# Shaping a minibinder against a DUF1090 protein

The target is a DUF1090 domain-containing protein from Pseudomonadota, and the sequence shown may be just one domain of it.

Target sequence: MIKTVASLLLVAAAWMAPQAYAGCTYPTAPEKIPDGNSATLEEMTAAKTQVVQYNKDMEAYLSCLKLENEGKIAEAGDSITPDQKKELERMQVQKHNAAIDELEAVATQFNEQLRAYNGKNKKK

Starting binder, 66 residues: MSEEELRELKEMLHETIQEIEQLIIELEAALSEGGSEDTRLMIERLIKEIRYKIEFAIMLIQFMQQ

In silico complex, binder last:
Amino acid sequence: MIKTVASLLLVAAAWMAPQAYAGCTYPTAPEKIPDGNSATLEEMTAAKTQVVQYNKDMEAYLSCLKLENEGKIAEAGDSITPDQKKELERMQVQKHNAAIDELEAVATQFNEQLRAYNGKNKKK
Amino acid sequence: MSEEELRELKEMLHETIQEIEQLIIELEAALSEGGSEDTRLMIERLIKEIRYKIEFAIMLIQFMQQ
Repeated sequence: MIKTVASLLLVAAAWMAPQAYAGCTYPTAPEKIPDGNSATLEEMTAAKTQVVQYNKDMEAYLSCLKLENEGKIAEAGDSITPDQKKELERMQVQKHNAAIDELEAVATQFNEQLRAYNGKNKKK
Repeated sequence: MSEEELRELKEMLHETIQEIEQLIIELEAALSEGGSEDTRLMIERLIKEIRYKIEFAIMLIQFMQQ
């Protein structure tokens, strides 16, 4: 009699299994960085907005990667070996570093153009 | 730029500086753990994040000088 109640609770828990770990979306970098020597303030501002959005999207991607790894480890429970856990974590760090490298490349390129824009327009 | 745009840049800059400060705290903790391979990889990751966030902060500062 008590076993029947426990079986129903286990079935309910299984039906609530999350589907959130289907994959993480890698964001698209800003398509074009304006030439600071010829761009208007409006063009530089629009590009800044795209760089800010790219940063936010990449942070969401990196958070998703962390949750994905934590979910894989939790689902494996005692069946994951220490070596398998290290490999998952190492791969996550590699993806994280690659994402940060892309963010830095975009920001550096934009900052070069922004410095050119500021040099053209700030001589007061 | 508008007063709202300047306020948004200042808020983003403040948040970015707070994140850098937190990453430095994590870096100091990682440096005190010794020289395992896992610790070294964490240190490299933290340094990369700090460098990127500094570039992002520089972008915000340059716009505030408009």

The site is almost entirely helical. It mixes hydrophobic target residues, such as Val51, Val52, Ile100, Leu103, Phe110 and Leu114, with polar and charged ones, such as Lys48, Asn55, Glu59, Asp101, Asn111 and Arg115. The binder faces it mainly with its second helix, which holds the mutated positions from 41 to 65. Positions 9 and 19 lie in its first helix.

All structures and binding effects here are predictions from computer models, not measurements. Each step mutates the working design, the best binder so far, and is compared with it.

## Step 1: leucine 9 to phenylalanine, lysine 48 to leucine, glutamate 55 to phenylalanine

Q: What do three new hydrophobic side chains do?

A: Predicted affinity falls sharply. The binder's Lys48 originally forms a salt bridge with target Asp101, and its Glu55 hydrogen-bonds to target Asn111. Neither replacement side chain can do that, but the mutant has no reliable placement to inspect. The starting design stays.

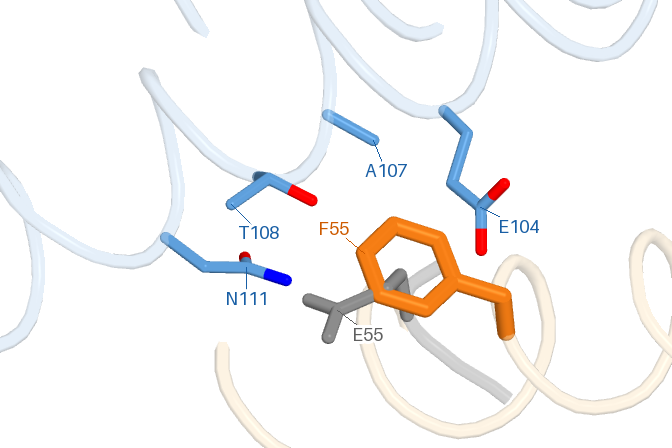
Glutamate 55 to phenylalanine near target Glu104 and Asn111, with the old side chain gray, the new one orange and target residues blue. The close-ups each come from a single predicted structure, whose polar contacts are dashed; the description keeps to bonds found in a majority of the models.

## Step 2: arginine 45 to aspartate, glutamine 62 to asparagine, phenylalanine 63 to leucine

Q: How do smaller side chains fare?

A: This binder is predicted to bind much more weakly. Its Asp45 hydrogen-bonds to target His96, but Asn62 loses glutamine's hold on target Asn111 and Leu114. Leu63 trades target Met44 and Thr45 for Phe110. Shorter reach may matter, though no mutation is isolated.

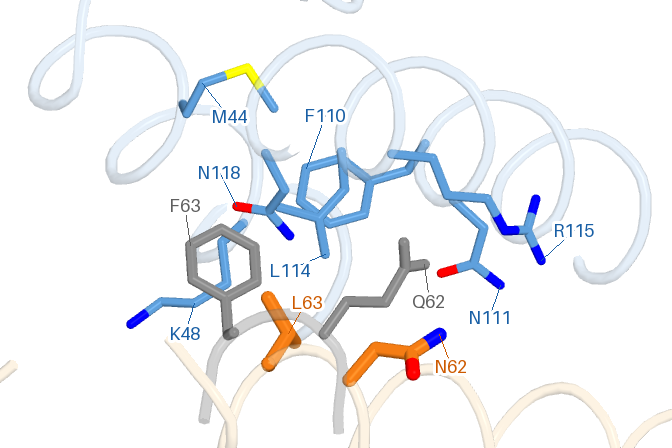
Phenylalanine 63 to leucine and glutamine 62 to asparagine, with target Met44, Asn111 and Leu114.

## Step 3: tyrosine 52 to leucine, glutamine 62 to asparagine

Q: What if that asparagine is paired with the removal of a different ring?

A: Predicted binding is far weaker. The binder's Leu52 lies against target Ile100, Leu103 and Glu104, but lacks tyrosine's hydroxyl for bonding to target Asn55. Binder Asn62 gives up the hydrogen bond to target Asn111, while gaining one through backbone to Asn118.

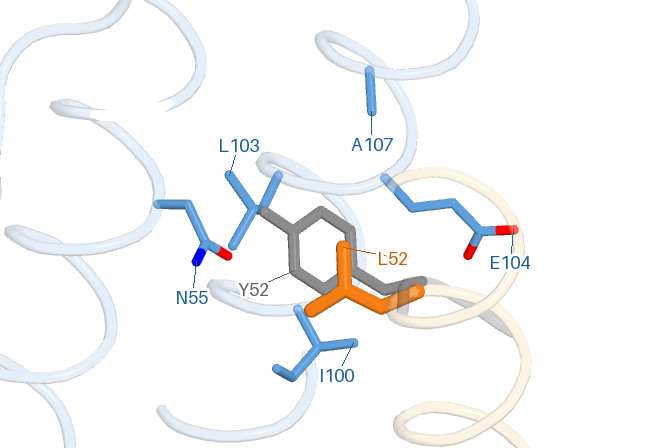
Tyrosine 52 to leucine beside target Asn55, Ile100 and Leu103.

## Step 4: glutamate 19 to asparagine, leucine 41 to valine, glutamate 55 to aspartate

Q: Does trimming these three positions matter?

A: Predicted affinity is about unchanged, so the starting design stays. Binder Asn19 removes a like-charge pairing with target Glu59, but Asp55 creates one with target Glu104 and keeps only the backbone bond to Asn111. These effects may cancel. Binder position 41 only grazes the target either way.

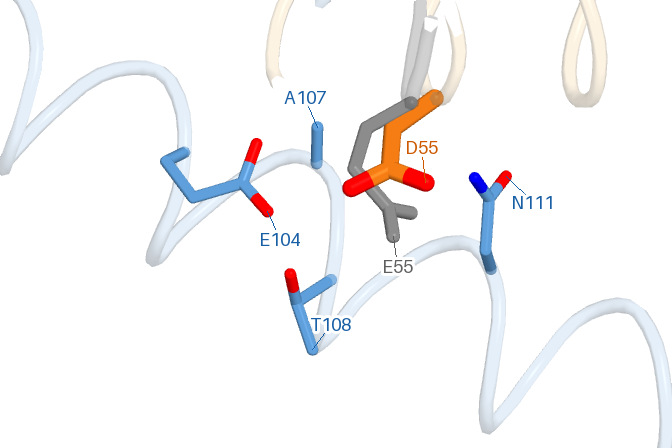
Glutamate 55 to aspartate near target Glu104 and Asn111.

## Step 5: leucine 9 to methionine, glutamate 55 to asparagine, phenylalanine 56 to arginine

Q: What follows when the mutations include a charge in place of a ring?

A: The modelled interaction gets weaker. Binder Arg56 forms a salt bridge with target Glu59, but abandons phenylalanine's packing on target Val52 and Asn55. The binder's Tyr52 also loses its bond to target Asn55, and positions 9 and 55 loosen their contacts. An exposed salt bridge may be poor compensation.

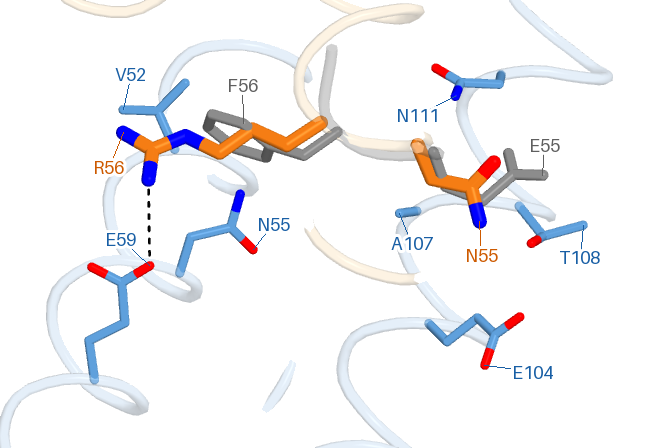
Glutamate 55 to asparagine and phenylalanine 56 to arginine, with target Val52, Glu59 and Asn111.

## Step 6: phenylalanine 56 to tryptophan, methionine 59 to tryptophan

Q: How does the binder do with two larger rings?

A: The pair is expected to reduce affinity greatly, and no dependable binding arrangement emerges. The binder's original Phe56 rests on target Val52, and its Met59 on target Lys48, Val51 and Phe110. Two rigid indoles, one helical turn apart, may crowd this patch.

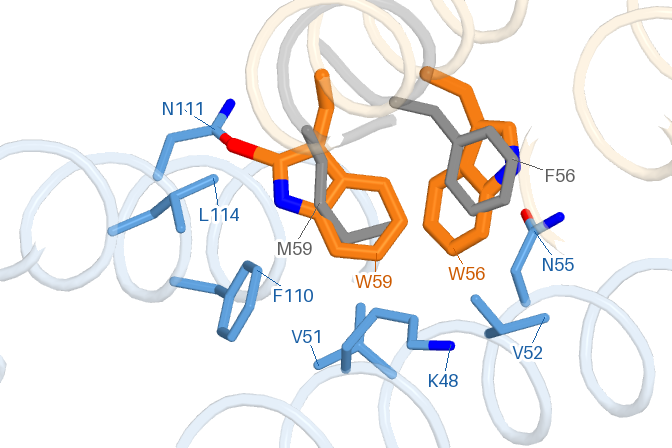
Methionine 59 to tryptophan and phenylalanine 56 to tryptophan, with target Val51, Val52 and Phe110.

## Step 7: lysine 48 to arginine, phenylalanine 63 to leucine

Q: What about swaps that preserve charge and hydrophobicity?

A: Predicted affinity falls steeply, and the binder's placement becomes uncertain. Arginine could in principle still pair with target Asp101, and leucine could cover some of the target surface around Met44 and Lys48. The contacts do not explain this result.

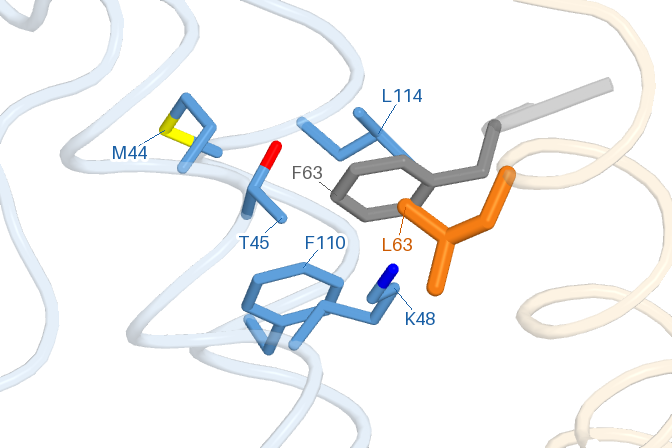
Phenylalanine 63 to leucine near target Met44, Lys48 and Phe110.

## Step 8: leucine 9 to tyrosine, glutamate 55 to lysine, phenylalanine 63 to aspartate

Q: What comes of adding a hydroxyl and rearranging charges?

A: Much weaker binding is predicted. Binder Tyr9 hydrogen-bonds to target Lys48, and Asp63 forms a salt bridge with it. However, phenylalanine's packing on target Met44, Thr45 and Leu114 disappears, and binder Glu49 stops packing on target His96 and Ile100. Lost hydrophobic cover is a plausible cause.

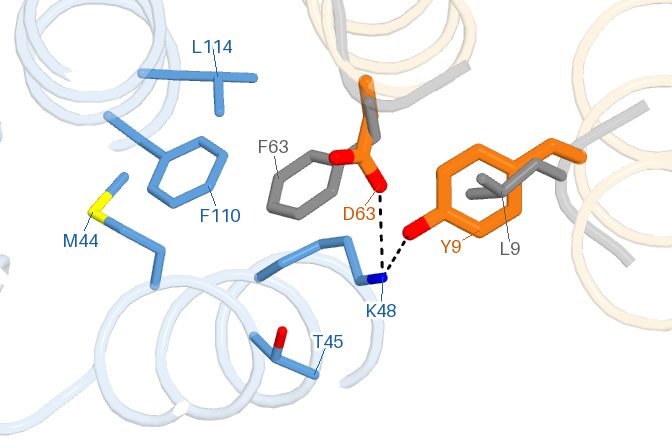
Phenylalanine 63 to aspartate and leucine 9 to tyrosine, with target Met44, Lys48 and Leu114.

## Step 9: tyrosine 52 to leucine, glutamate 55 to asparagine, phenylalanine 56 to glutamine

Q: What happens without these two aromatic rings and the acid?

A: Predicted affinity falls. Binder Leu52 packs only against target Leu103, Gln56 merely brushes target Asn55, and binder Met59 loses target Val51. The middle of the interface appears to thin out.

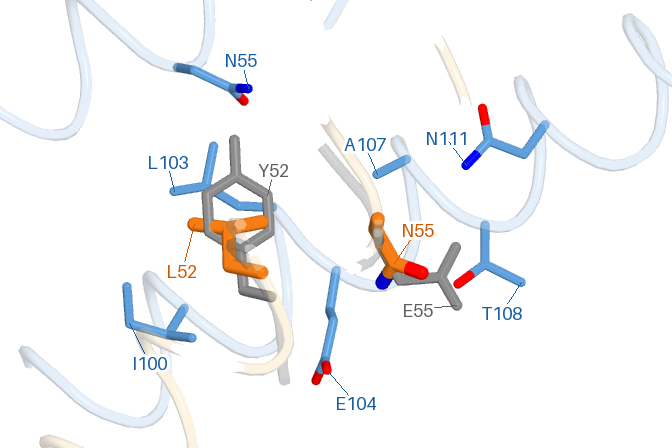
Tyrosine 52 to leucine and glutamate 55 to asparagine, with target Asn55, Leu103 and Asn111.

## Step 10: lysine 48 to isoleucine, phenylalanine 56 to tyrosine, methionine 59 to leucine

Q: How do two branched side chains and an extra hydroxyl perform?

A: The modelled interaction gets far weaker, and the binder shifts. Its Ile48 cannot form the salt bridge with target Asp101. Tyr56 moves from target Val52 to Lys48, Phe110 and Leu114, while Leu59 moves toward target Arg115 and Asn118. The new arrangement seems a poorer fit.

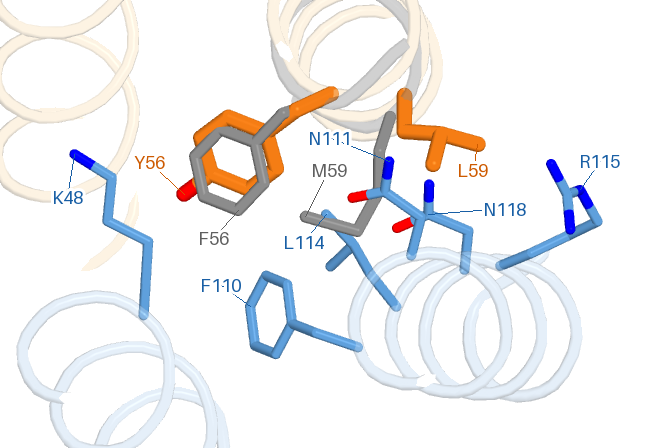
Methionine 59 to leucine and phenylalanine 56 to tyrosine near target Phe110 and Leu114, with the old binder overlaid on the new pose.

## Step 11: glutamate 49 to tyrosine, glutamate 55 to histidine, methionine 59 to tyrosine

Q: What do three added rings bring?

A: They are expected to reduce affinity substantially. Binder Tyr49 keeps target Ile100 but loses the hydrogen bond to His96. His55 hardly reaches target Asn111, and Tyr59 leaves target Lys48 and Val51 for Asn111 and Leu114. Flexible chains may suit these positions better.

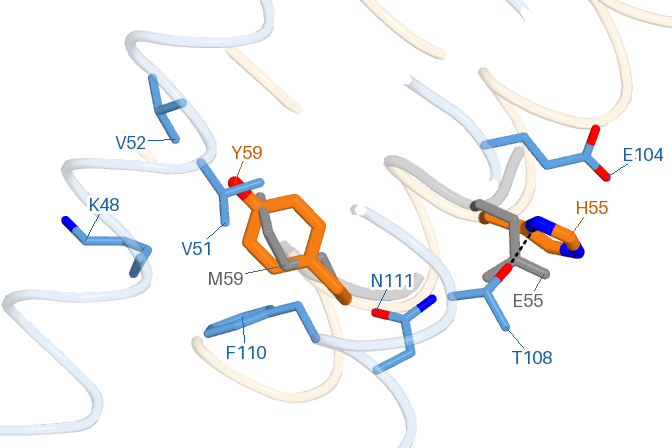
Methionine 59 to tyrosine and glutamate 55 to histidine, with target Val51, Phe110 and Asn111.

## Step 12: isoleucine 58 to glutamate, glutamine 62 to leucine, glutamine 66 to alanine

Q: What is the effect of reworking the binder's C-terminal end?

A: Predicted affinity rises, and this becomes the working design. Where isoleucine made little contact, binder Glu58 forms a salt bridge with target Arg115. Leu62 gives up a hydrogen bond to target Asn111 but packs against Asn111, Leu114 and Arg115, with a backbone bond to Asn118. The terminal Ala66 loses target Leu41 but keeps Tyr117. Charge pairing and broader packing probably help, though their shares are unknown.

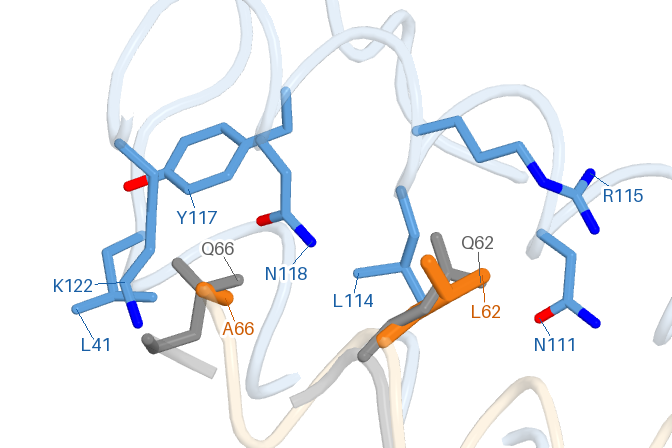
Glutamine 62 to leucine and glutamine 66 to alanine, with target Leu114, Arg115 and Tyr117.

## Step 13: glutamate 19 to aspartate, glutamate 55 to lysine, phenylalanine 63 to leucine

Q: How does the new working design take a charge reversal and two smaller residues?

A: Predicted binding holds roughly level, and the mutations are not kept. Binder Asp19 still faces the like charge of target Glu59. Lys55 loses side-chain hydrogen bonds but keeps packing on target Ala107 and Thr108. Leu63 exchanges target Met44 and Thr45 for Phe110 and Leu114, so a ring appears dispensable in this setting.

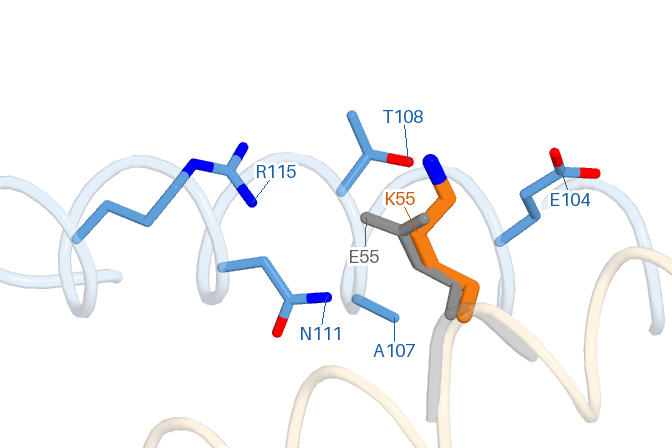
Glutamate 55 to lysine beside target Ala107, Thr108 and Asn111.

## Step 14: tyrosine 52 to leucine, glutamate 58 to glutamine, leucine 62 to asparagine

Q: What if two amides accompany leucine at position 52?

A: The mutant is predicted to bind more weakly. Binder Leu52 again loses target Asn55. Neutral Gln58 drops the salt bridge to target Arg115, and Asn62 stops packing on that arginine, although it hydrogen-bonds to target Asn111. Any of these losses could contribute.

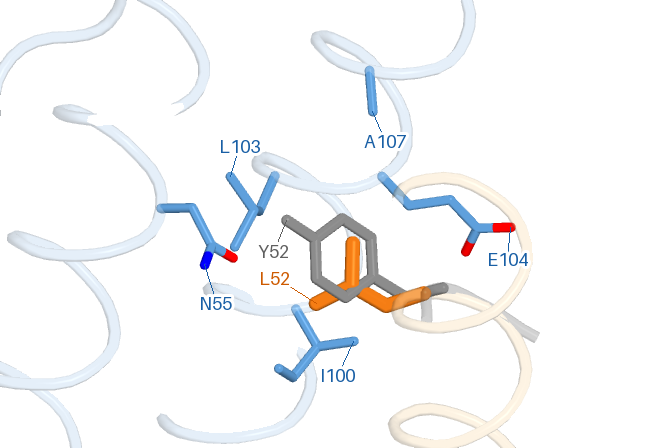
Tyrosine 52 to leucine with target Asn55, Leu103 and Glu104.

## Step 15: arginine 51 to lysine, lysine 53 to tyrosine, glutamine 65 to asparagine

Q: What happens when two basic residues and an amide change?

A: Predicted binding is weaker. The binder's shorter Lys51 loses arginine's salt bridge with target Glu104, and Tyr53 offers target Glu59 a hydrogen bond instead of a charge. Position 65 remains marginal. The two lost ion pairs are the likeliest explanation.

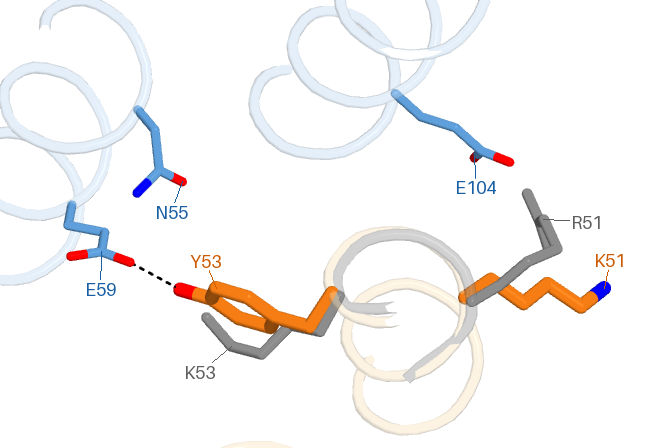
Lysine 53 to tyrosine and arginine 51 to lysine, with target Glu59 and Glu104.

## Step 16: glutamine 65 to glutamate, alanine 66 to aspartate

Q: Does an acidic tail make a difference?

A: Predicted affinity scarcely moves, so the working design stands. Binder Glu65 gains hydrogen bonds to target Asn118 and, through backbone, Lys122. Asp66 loses alanine's contacts with target Tyr117 and Asn118, perhaps an even trade.

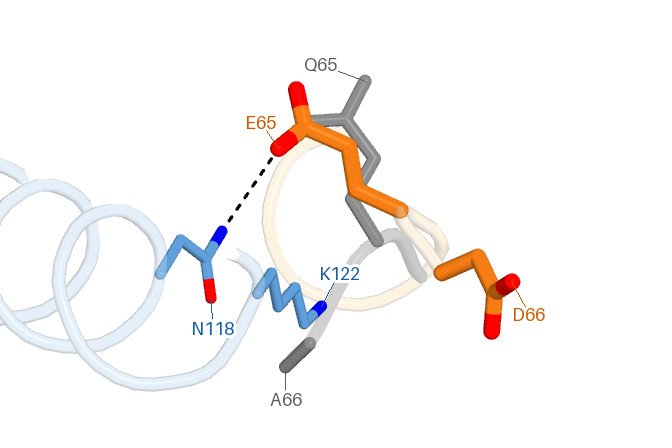
Alanine 66 to aspartate and glutamine 65 to glutamate near target Asn118 and Lys122, with the old binder overlaid on the new pose.

## Step 17: glutamate 55 to glutamine, methionine 59 to tyrosine

Q: How does tyrosine at 59 fare with a neutral amide nearby?

A: The modelled interaction gets much weaker. Binder Gln55 keeps a hydrogen bond to target Thr108 but only the backbone bond to Asn111. Tyr59 adds contacts with target Lys48 and Leu114, while binder Phe56 loses target Val52. The ring may disturb its neighbor, so more contacts need not mean a better fit.

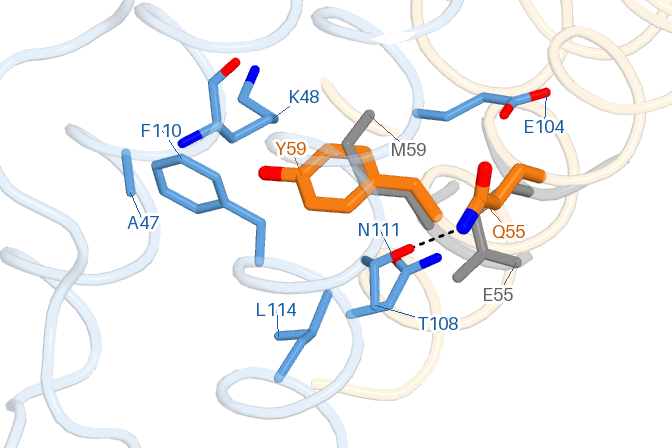
Methionine 59 to tyrosine and glutamate 55 to glutamine, with target Lys48, Thr108 and Phe110.

## Step 18: arginine 45 to serine, lysine 48 to arginine

Q: What does moving an arginine one turn along the helix do?

A: It is expected to enhance affinity, and both mutations are kept. Binder Ser45 replaces packing on target His96 with a hydrogen bond to Asn97. Arg48 retains the salt bridge with target Asp101, and binder Arg51 gains packing on target Glu104. Since Arg48 also appears in step 7, its effect may depend on its companions.

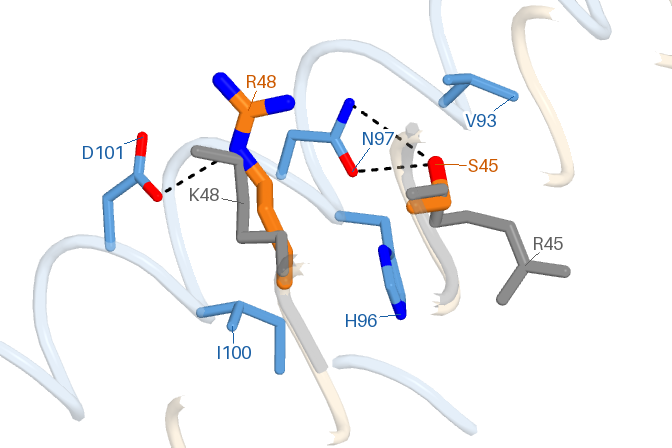
Lysine 48 to arginine and arginine 45 to serine, with target His96, Asn97 and Asp101.

## The resulting design

The best design carries the mutations from steps 12 and 18. It is predicted to bind far more tightly than the start, with a confidently modelled interface.

Final sequence: MSEEELRELKEMLHETIQEIEQLIIELEAALSEGGSEDTRLMIESLIREIRYKIEFAEMLILFMQA

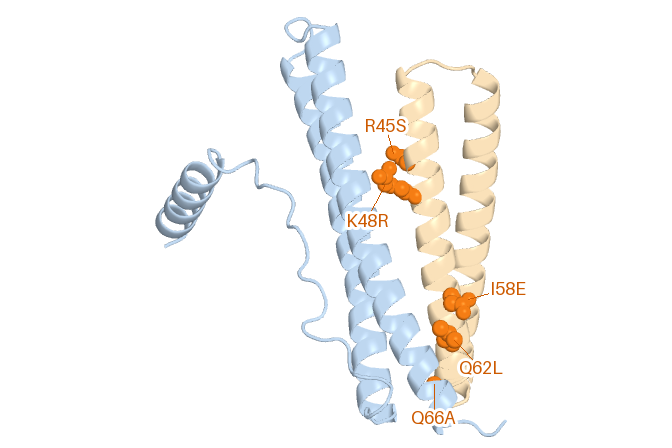
The final complex, with the target pale blue, the binder pale orange and side chains that differ from the start as orange spheres.

## What this target wants from a binder

The predictions favor a helix with a well-fitted hydrophobic center. Binder Tyr52 packs on target Leu103 and bonds to Asn55, Phe56 covers target Val52, and flexible Met59 fits against target Val51 and Phe110. Every variant replacing one of these has weaker predicted binding, though always alongside other mutations. Binder Leu62 extends the packing over target Leu114 and Arg115, and position 63 seems to need a hydrophobic side chain.

Around that center, the predictions favor complementary charges: basic binder residues at 48, 51 and 53 for target Asp101, Glu104 and Glu59, and an acid at 58 for target Arg115. Binder Ser45 and Glu49 supply hydrogen bonds to target Asn97 and His96. Positions 19, 55, 65 and 66 appear more forgiving.

The predictions argue against bulky rings at binder position 59, asparagine at 62, hydrophobic replacements at 48, and trading the packing at 56 or 63 for a salt bridge.